User: The target is the BspA family leucine-rich repeat surface protein from Blautia wexlerae.

Target sequence: MYILTSEELTELICPFDTSKVTDMYGMFSMLPKLTSLDLSTFNTSKVKDMGDMFEDSYNLTRLKLGAKFVFVGSNYHLPRGTWYASDGTAYTSNGYSCTIPNNKADTYIRK

Starting minibinder: DDFKDRAEFLIKVLEFYELLQEAKSKEEVEKLIKEYEEFIEEFLEKYKKKNKRAEKWKSFFKLVAEQFRFRIEEFENQ

In silico complex, binder last:
């Protein structure tokens, strides 16, 4: 995980243990240059607040999720559009919440 | 602007996380925690008056703080 400058914060790989985390409010908000986010180690089983998690990160087009990731609430602001799973299955985000399945390890690409 | 401040904050927090990975003892982790918490308090106080949205920055710094706690537990269980 190497980041040189704020202008180069386009891809973020987050190898963190989140098993005890309860608050993900705004966690990846306000990162307009971010295009790729790897949250494959994230366990959201104890998360109570996921509001605005992706707010204003409007260039995010690649999202990798793990088997313990559950979307919490309806206001996390995943960028609006169609998100395709690795097998081509289409899911949608309306800009507030999404239909990407919970508890399924995969990489989703917005086209 | 707010986006540059957000990115700068994230970069500094990630630098502390990298230092945590290099720590070789519980005592090194405890020293890093104190430095990290002082940095976070100073940085957030600076932006508290400037940027109401700085509250959203707390979740990430708390996530990283939890990584320090896990690291301490690892050393204690040796």
């Amino acid at each position: 995980m190497y980041i040189l400058t704020s202008e180069e914060l386009t891809e973020l790989i987050c190898p963190f243990d989140t098993s005890k985390v309860t608050d993900m409010y705004g966690m990846f908000s306000m990162l307009p240059k971010l295009t790729s986010l790897d949250l494959s180690t994230f366990n959201t089983s104890k998360v109570k607040d996921m509001g605005d998690m992706f707010e204003d990160s409007y260039n995010l087009t690649r999202l990798k999720l793990g088997a313990k990731f559950v979307f919490v609430g309806s206001n996390y602001h995943l960028p609006r559009g169609t998100w395709y799973a690795s097998d081509g299955t289409a899911y949608t985000s309306n800009g507030y919440s999404c239909t990407i399945p919970n508890n399924k390890a995969d990489t989703y690409i917005r086209k | 602007d707010d986006f540059k401040d957000r990115a700068e904050f994230l970069i500094k927090v990630l630098e502390f996380y990298e230092l945590l990975q290099e720590a070789k003892s519980k005592e090194e982790v405890e020293k890093l925690i104190k430095e990290y918490e002082e940095f976070i308090e100073e940085f957030l106080e600076k932006y508290k008056k400037k940027n109401k949205r700085a509250e959203k920055w707390k979740s990430f710094f708390k996530l990283v703080a939890e990584q320090f706690r896990f690291r301490i537990e690892e050393f204690e269980n040796q």

Advisor: All structures and changes in binding described here are predictions, not measurements.

User: What does K56A+Q67R do to the binder?

Advisor: It ranks lower than the start, which remains the working design. Both mutations sit in helix 3. A56 still touches target Y25 but loses the lysine's salt bridges to D52 and E55. R67 gives up the glutamine's contact with target F16 and its hydrogen bond to the D17 backbone. The binder also settles differently, so the cause is hard to assign.

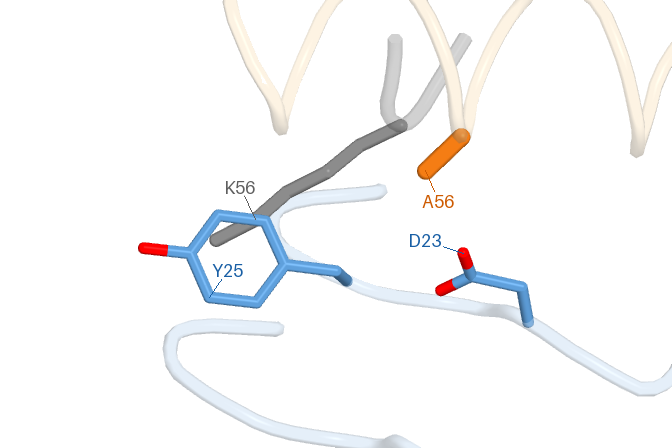
K56A near target D23 and Y25, with the old binder overlaid on the new pose, the old side chain gray, the new one orange and target residues blue. In every panel, a dashed line is a polar contact in that particular model; the description keeps to bonds found in a majority of the models.

User: And D2I+F3Y, in helix 1?

Advisor: This is a better predicted binder and becomes the working design. Y3 keeps the phenylalanine's contacts with target M30, P32 and D56, adding a hydrogen bond to D56. I2 meets target M30 as the aspartate did, but is a more natural partner for that nonpolar side chain. Either mutation could account for the gain.

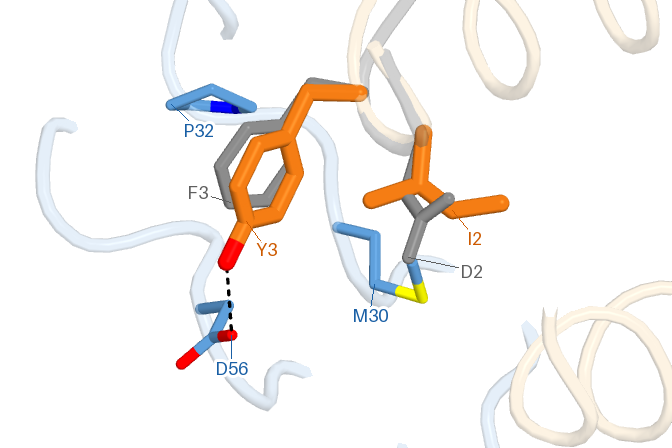
D2I and F3Y with target M30, P32 and D56.

User: How does R6S+E8I fare?

Advisor: It scores far below the working design. In helix 1, R6 hydrogen-bonds to the backbone of target G26, M27 and S29 and lies against M30 and L31. The short serine retains only the M30 contact, while I8 merely grazes target S6. Losing the arginine's grip on that loop is the likelier cause.

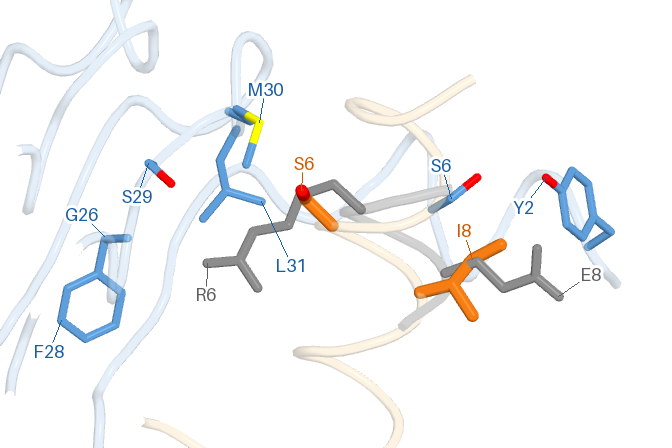
R6S and E8I with target S6, G26, S29, M30 and L31.

User: What about R6A+L63V?

Advisor: The pair underperforms in silico. A6 keeps contact with target M30 but has none of the arginine's hydrogen bonds. In helix 3, V63 stays against target F16 and M27 and trades T18 for V21. That exchange looks mild, so I suspect position 6.

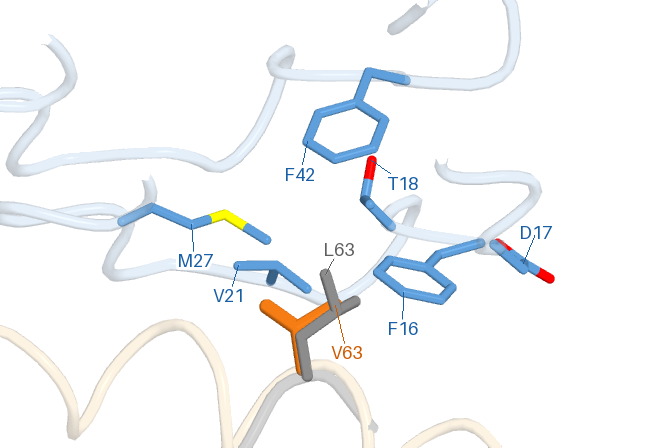
L63V with target F16, T18, V21 and M27.

User: Next is A7M+F60Y.

Advisor: That is a much poorer predicted binder. M7, in helix 1, reaches target L9 and L31 instead of S6, and binder L10 loses contact with L9. Y60, in helix 3, meets target F16, M27 and F28 just as phenylalanine does, but brings a hydroxyl into nonpolar surroundings, which may be costly.

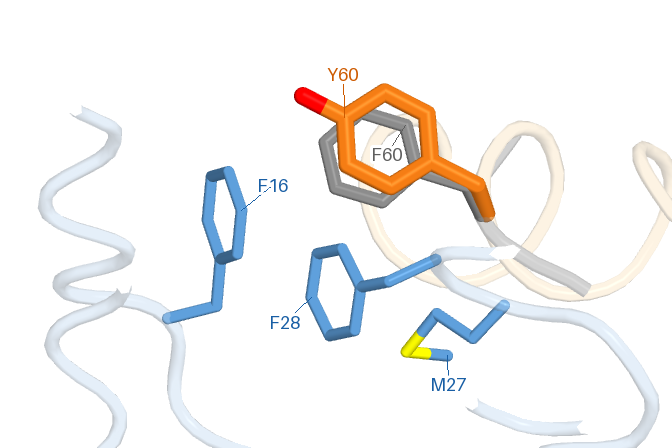
F60Y with target F16, M27 and F28.

User: What happens with E15D+F60Y?

Advisor: It also ranks far lower. E15, in helix 1, only brushes target Y2, so D15 has little contact to lose. Y60 has the same neighbors as before. Two large drops sharing F60Y suggest that this patch disfavors the hydroxyl, though neither trial isolates it.

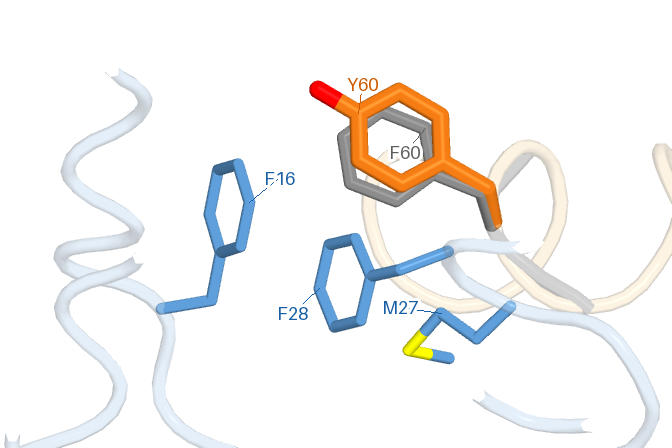
F60Y beside target F16, M27 and F28.

User: And I11Y+Y17P?

Advisor: This variant falls far below the working design in the ranking. Y11 touches target L9 in place of the isoleucine's L4 and T5, and P17 keeps target F16 but loses P15. Proline also lacks the backbone NH needed for helical hydrogen bonding, so it may distort helix 1.

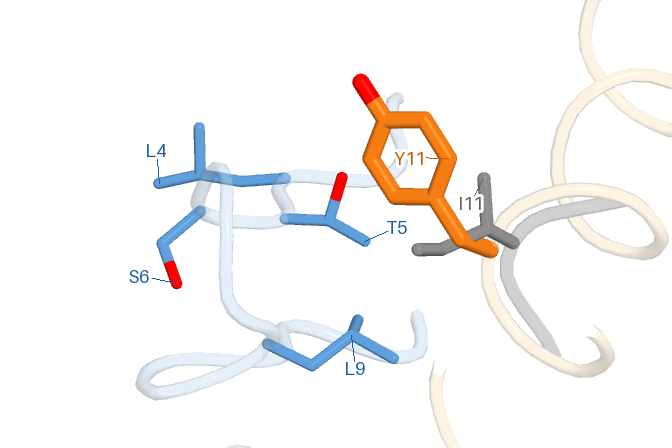
I11Y with target L4, T5, S6 and L9.

User: How about Y17F+K56V+S59A?

Advisor: It underperforms in silico by a wide margin. F17 preserves the contacts with target P15 and F16. The losses in helix 3 look more important: V56 cannot form salt bridges to target D52 and E55, and A59 lacks the hydroxyl that bonds to the target's Y25 backbone.

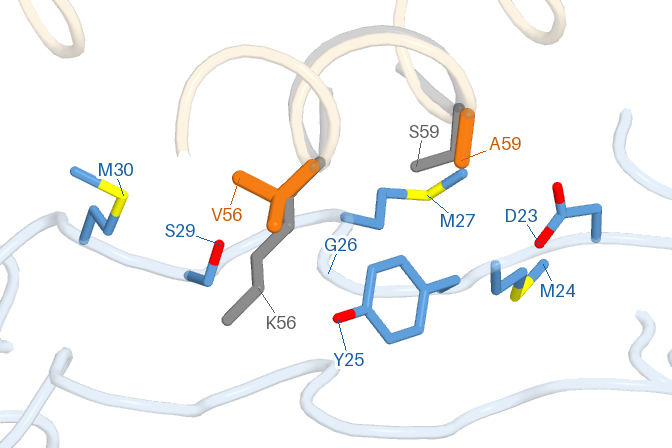
K56V and S59A with target D23, M24, Y25 and G26.

User: What does K56W+Q67L do?

Advisor: It scores far below the working design. W56 lies against target Y25, M30 and E55 but forms no salt bridges. L67 keeps target F16 without the hydrogen bond to D17. Nonpolar contact apparently does not make up for these polar interactions.

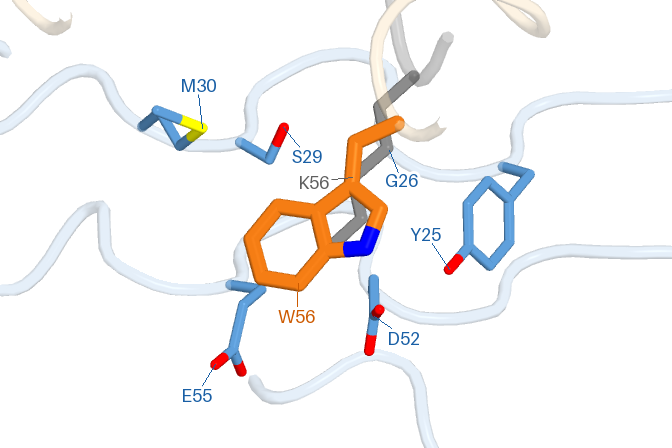
K56W with target Y25, M30, D52 and E55.

User: And R6Y+A7Q+S59T?

Advisor: This is a poorer predicted binder. Y6 touches target L31 but loses the arginine's backbone hydrogen bonds, a plausible cause. Q7 contacts target L9 and K33 instead of S6. T59 still has a hydroxyl and preserves the bond to the target's Y25 backbone.

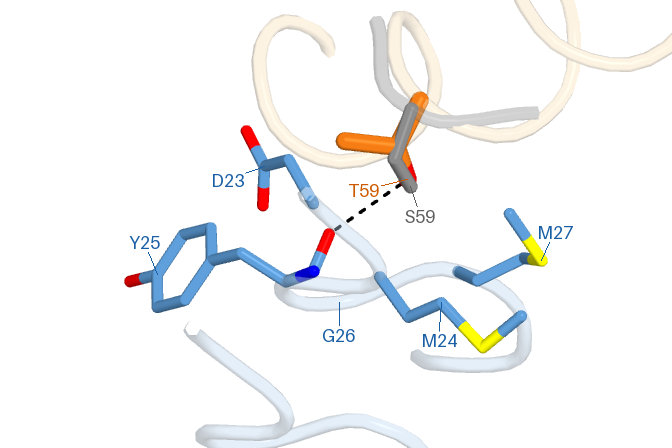
S59T with target D23, M24 and Y25.

User: What about L10V alone?

Advisor: It outperforms the working design in silico and takes its place. V10, in helix 1, keeps target L9 and L31 and adds L12, while binder S59 gains contact with target M27. The shorter side chain may let the helix sit more snugly on these leucines.

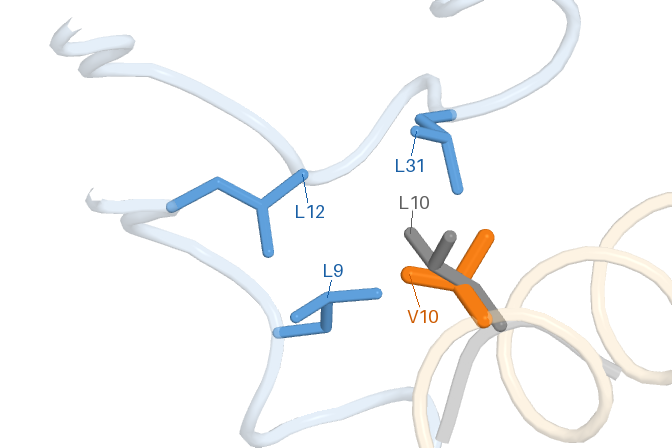
L10V with target L9, L12 and L31.

User: And I11L?

Advisor: It ranks about level, so I11 stays. The leucine keeps target L4 and exchanges T5 for L9, apparently one nonpolar fit for an equivalent one.

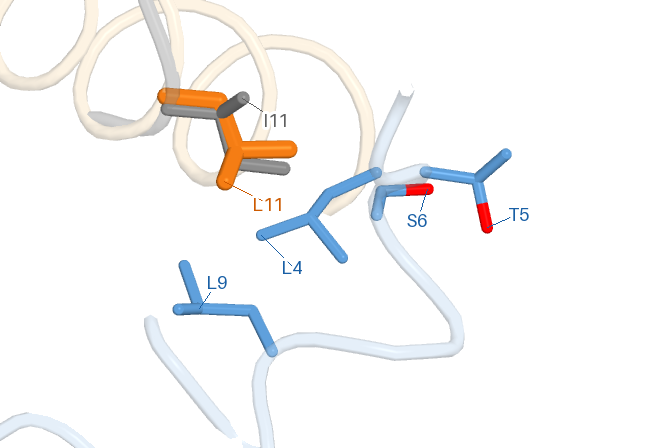
I11L with target L4, T5 and L9.

User: How does R6P+I11L+S59A do?

Advisor: It ranks far lower. P6 loses the arginine's hydrogen bonds and may disturb helix 1, where I2 and Y3 both lose target M30. A59 drops the backbone bonds to target Y25 and M27. L11 touches target I3 through S6 and is neutral alone, which points toward the other two mutations.

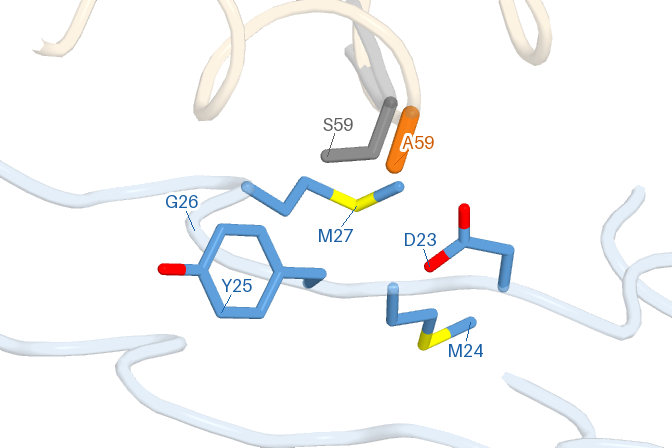
S59A with target D23, M24, Y25 and M27.

User: Next is K12A+F39E+L63V.

Advisor: This scores above the working design and replaces it. Position 12 in helix 1 and position 39 in helix 2 make no lasting contact with the target, before or after. V63 again swaps target T18 for the nonpolar V21, keeping F16 and M27. That may help, but effects within the binder could matter too. It does strengthen the suspicion that R6A caused the earlier drop.

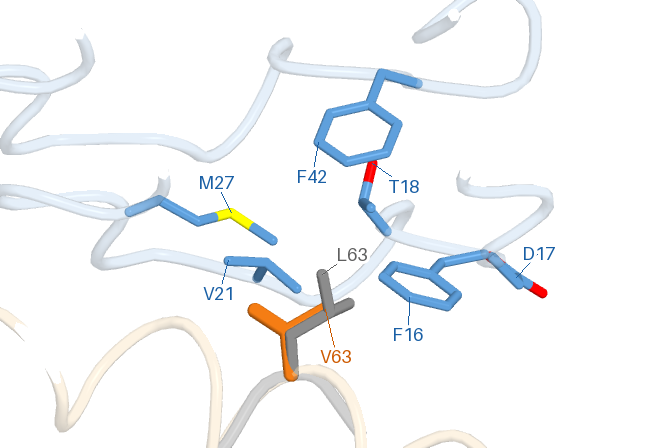
L63V among target F16, T18, V21 and M27.

User: What about R6S+E30K+W57M?

Advisor: It is a poorer predicted binder. S6 hydrogen-bonds to the backbone of target S29 and M30, but the arginine's links to G26, M27 and L31 are gone, which probably matters most. K30, in helix 2, is away from the interface, and M57, in helix 3, loses only a faint touch on target M30.

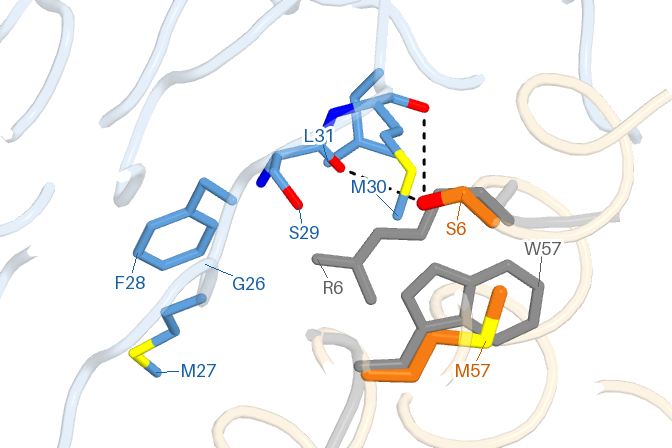
R6S and W57M with target G26, M27, S29, M30 and L31.

User: And A7E?

Advisor: It scores about the same and is not carried forward. E7 trades target S6 for L9 and forms a salt bridge with K33, while binder V10 loses target L12. The gain and loss may cancel.

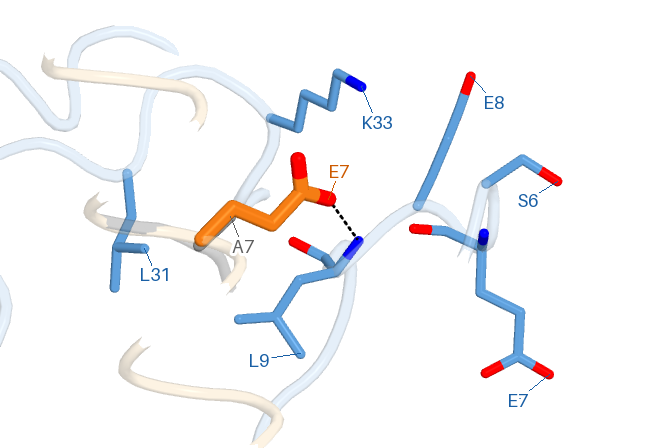
A7E with target S6, L9 and K33.

User: How does A7E+Y17F+I33Q compare?

Advisor: It too ranks about level, leaving the working design unchanged. Here E7 touches target E8 and L9 without the salt bridge, and binder V10 loses target L12 and L31. F17 keeps target P15 and F16 and adds Y2, so the tyrosine hydroxyl seems dispensable. Q33, in helix 2, stays clear of the target.

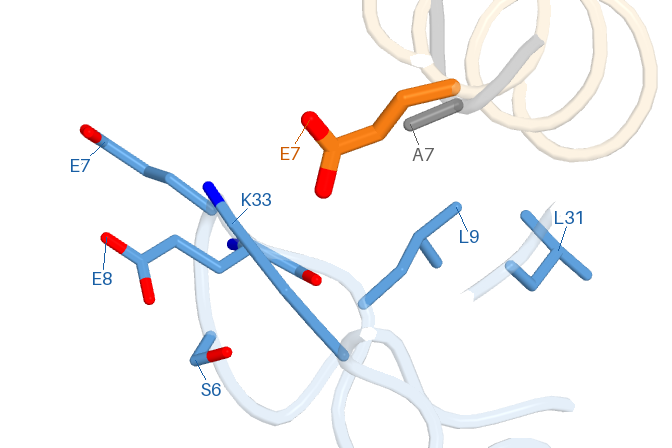
A7E with target S6, E8, L9 and K33.

User: Which design is best overall?

Advisor: The one carrying D2I+F3Y+L10V+K12A+F39E+L63V. It is a far better predicted binder than the start, with a confidently modelled interface.

Final sequence: DIYKDRAEFVIAVLEFYELLQEAKSKEEVEKLIKEYEEEIEEFLEKYKKKNKRAEKWKSFFKVVAEQFRFRIEEFENQ

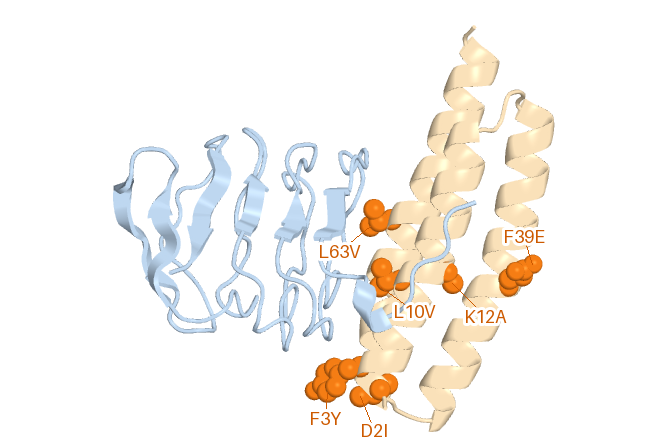
The final complex, with the target pale blue, the binder pale orange and side chains that differ from the start as orange spheres.

User: What does this target want from a binder?

Advisor: The predictions favor nonpolar contact surrounded by well-placed polar groups, carried by helices 1 and 3. In helix 1, they favor arginine at 6 to bond with the target backbone at G26, M27 and S29, and a compact valine at 10 against target L9, L12 and L31. I2 and Y3 work as a pair around target M30 and D56, and an aromatic ring at 17 suits target P15 and F16. Positions 7 and 11 allow some variation.

In helix 3, they favor F60 and V63 on the nonpolar patch around target F16 and M27, with R53 and K56 facing the target's acidic D52, E55 and D56. A small hydroxyl side chain at 59 and glutamine at 67 supply hydrogen bonds to the target backbone.

They disfavor replacing R6 or K56, alanine at 59, tyrosine at 60 and proline in helix 1, although each of these appears only alongside other mutations.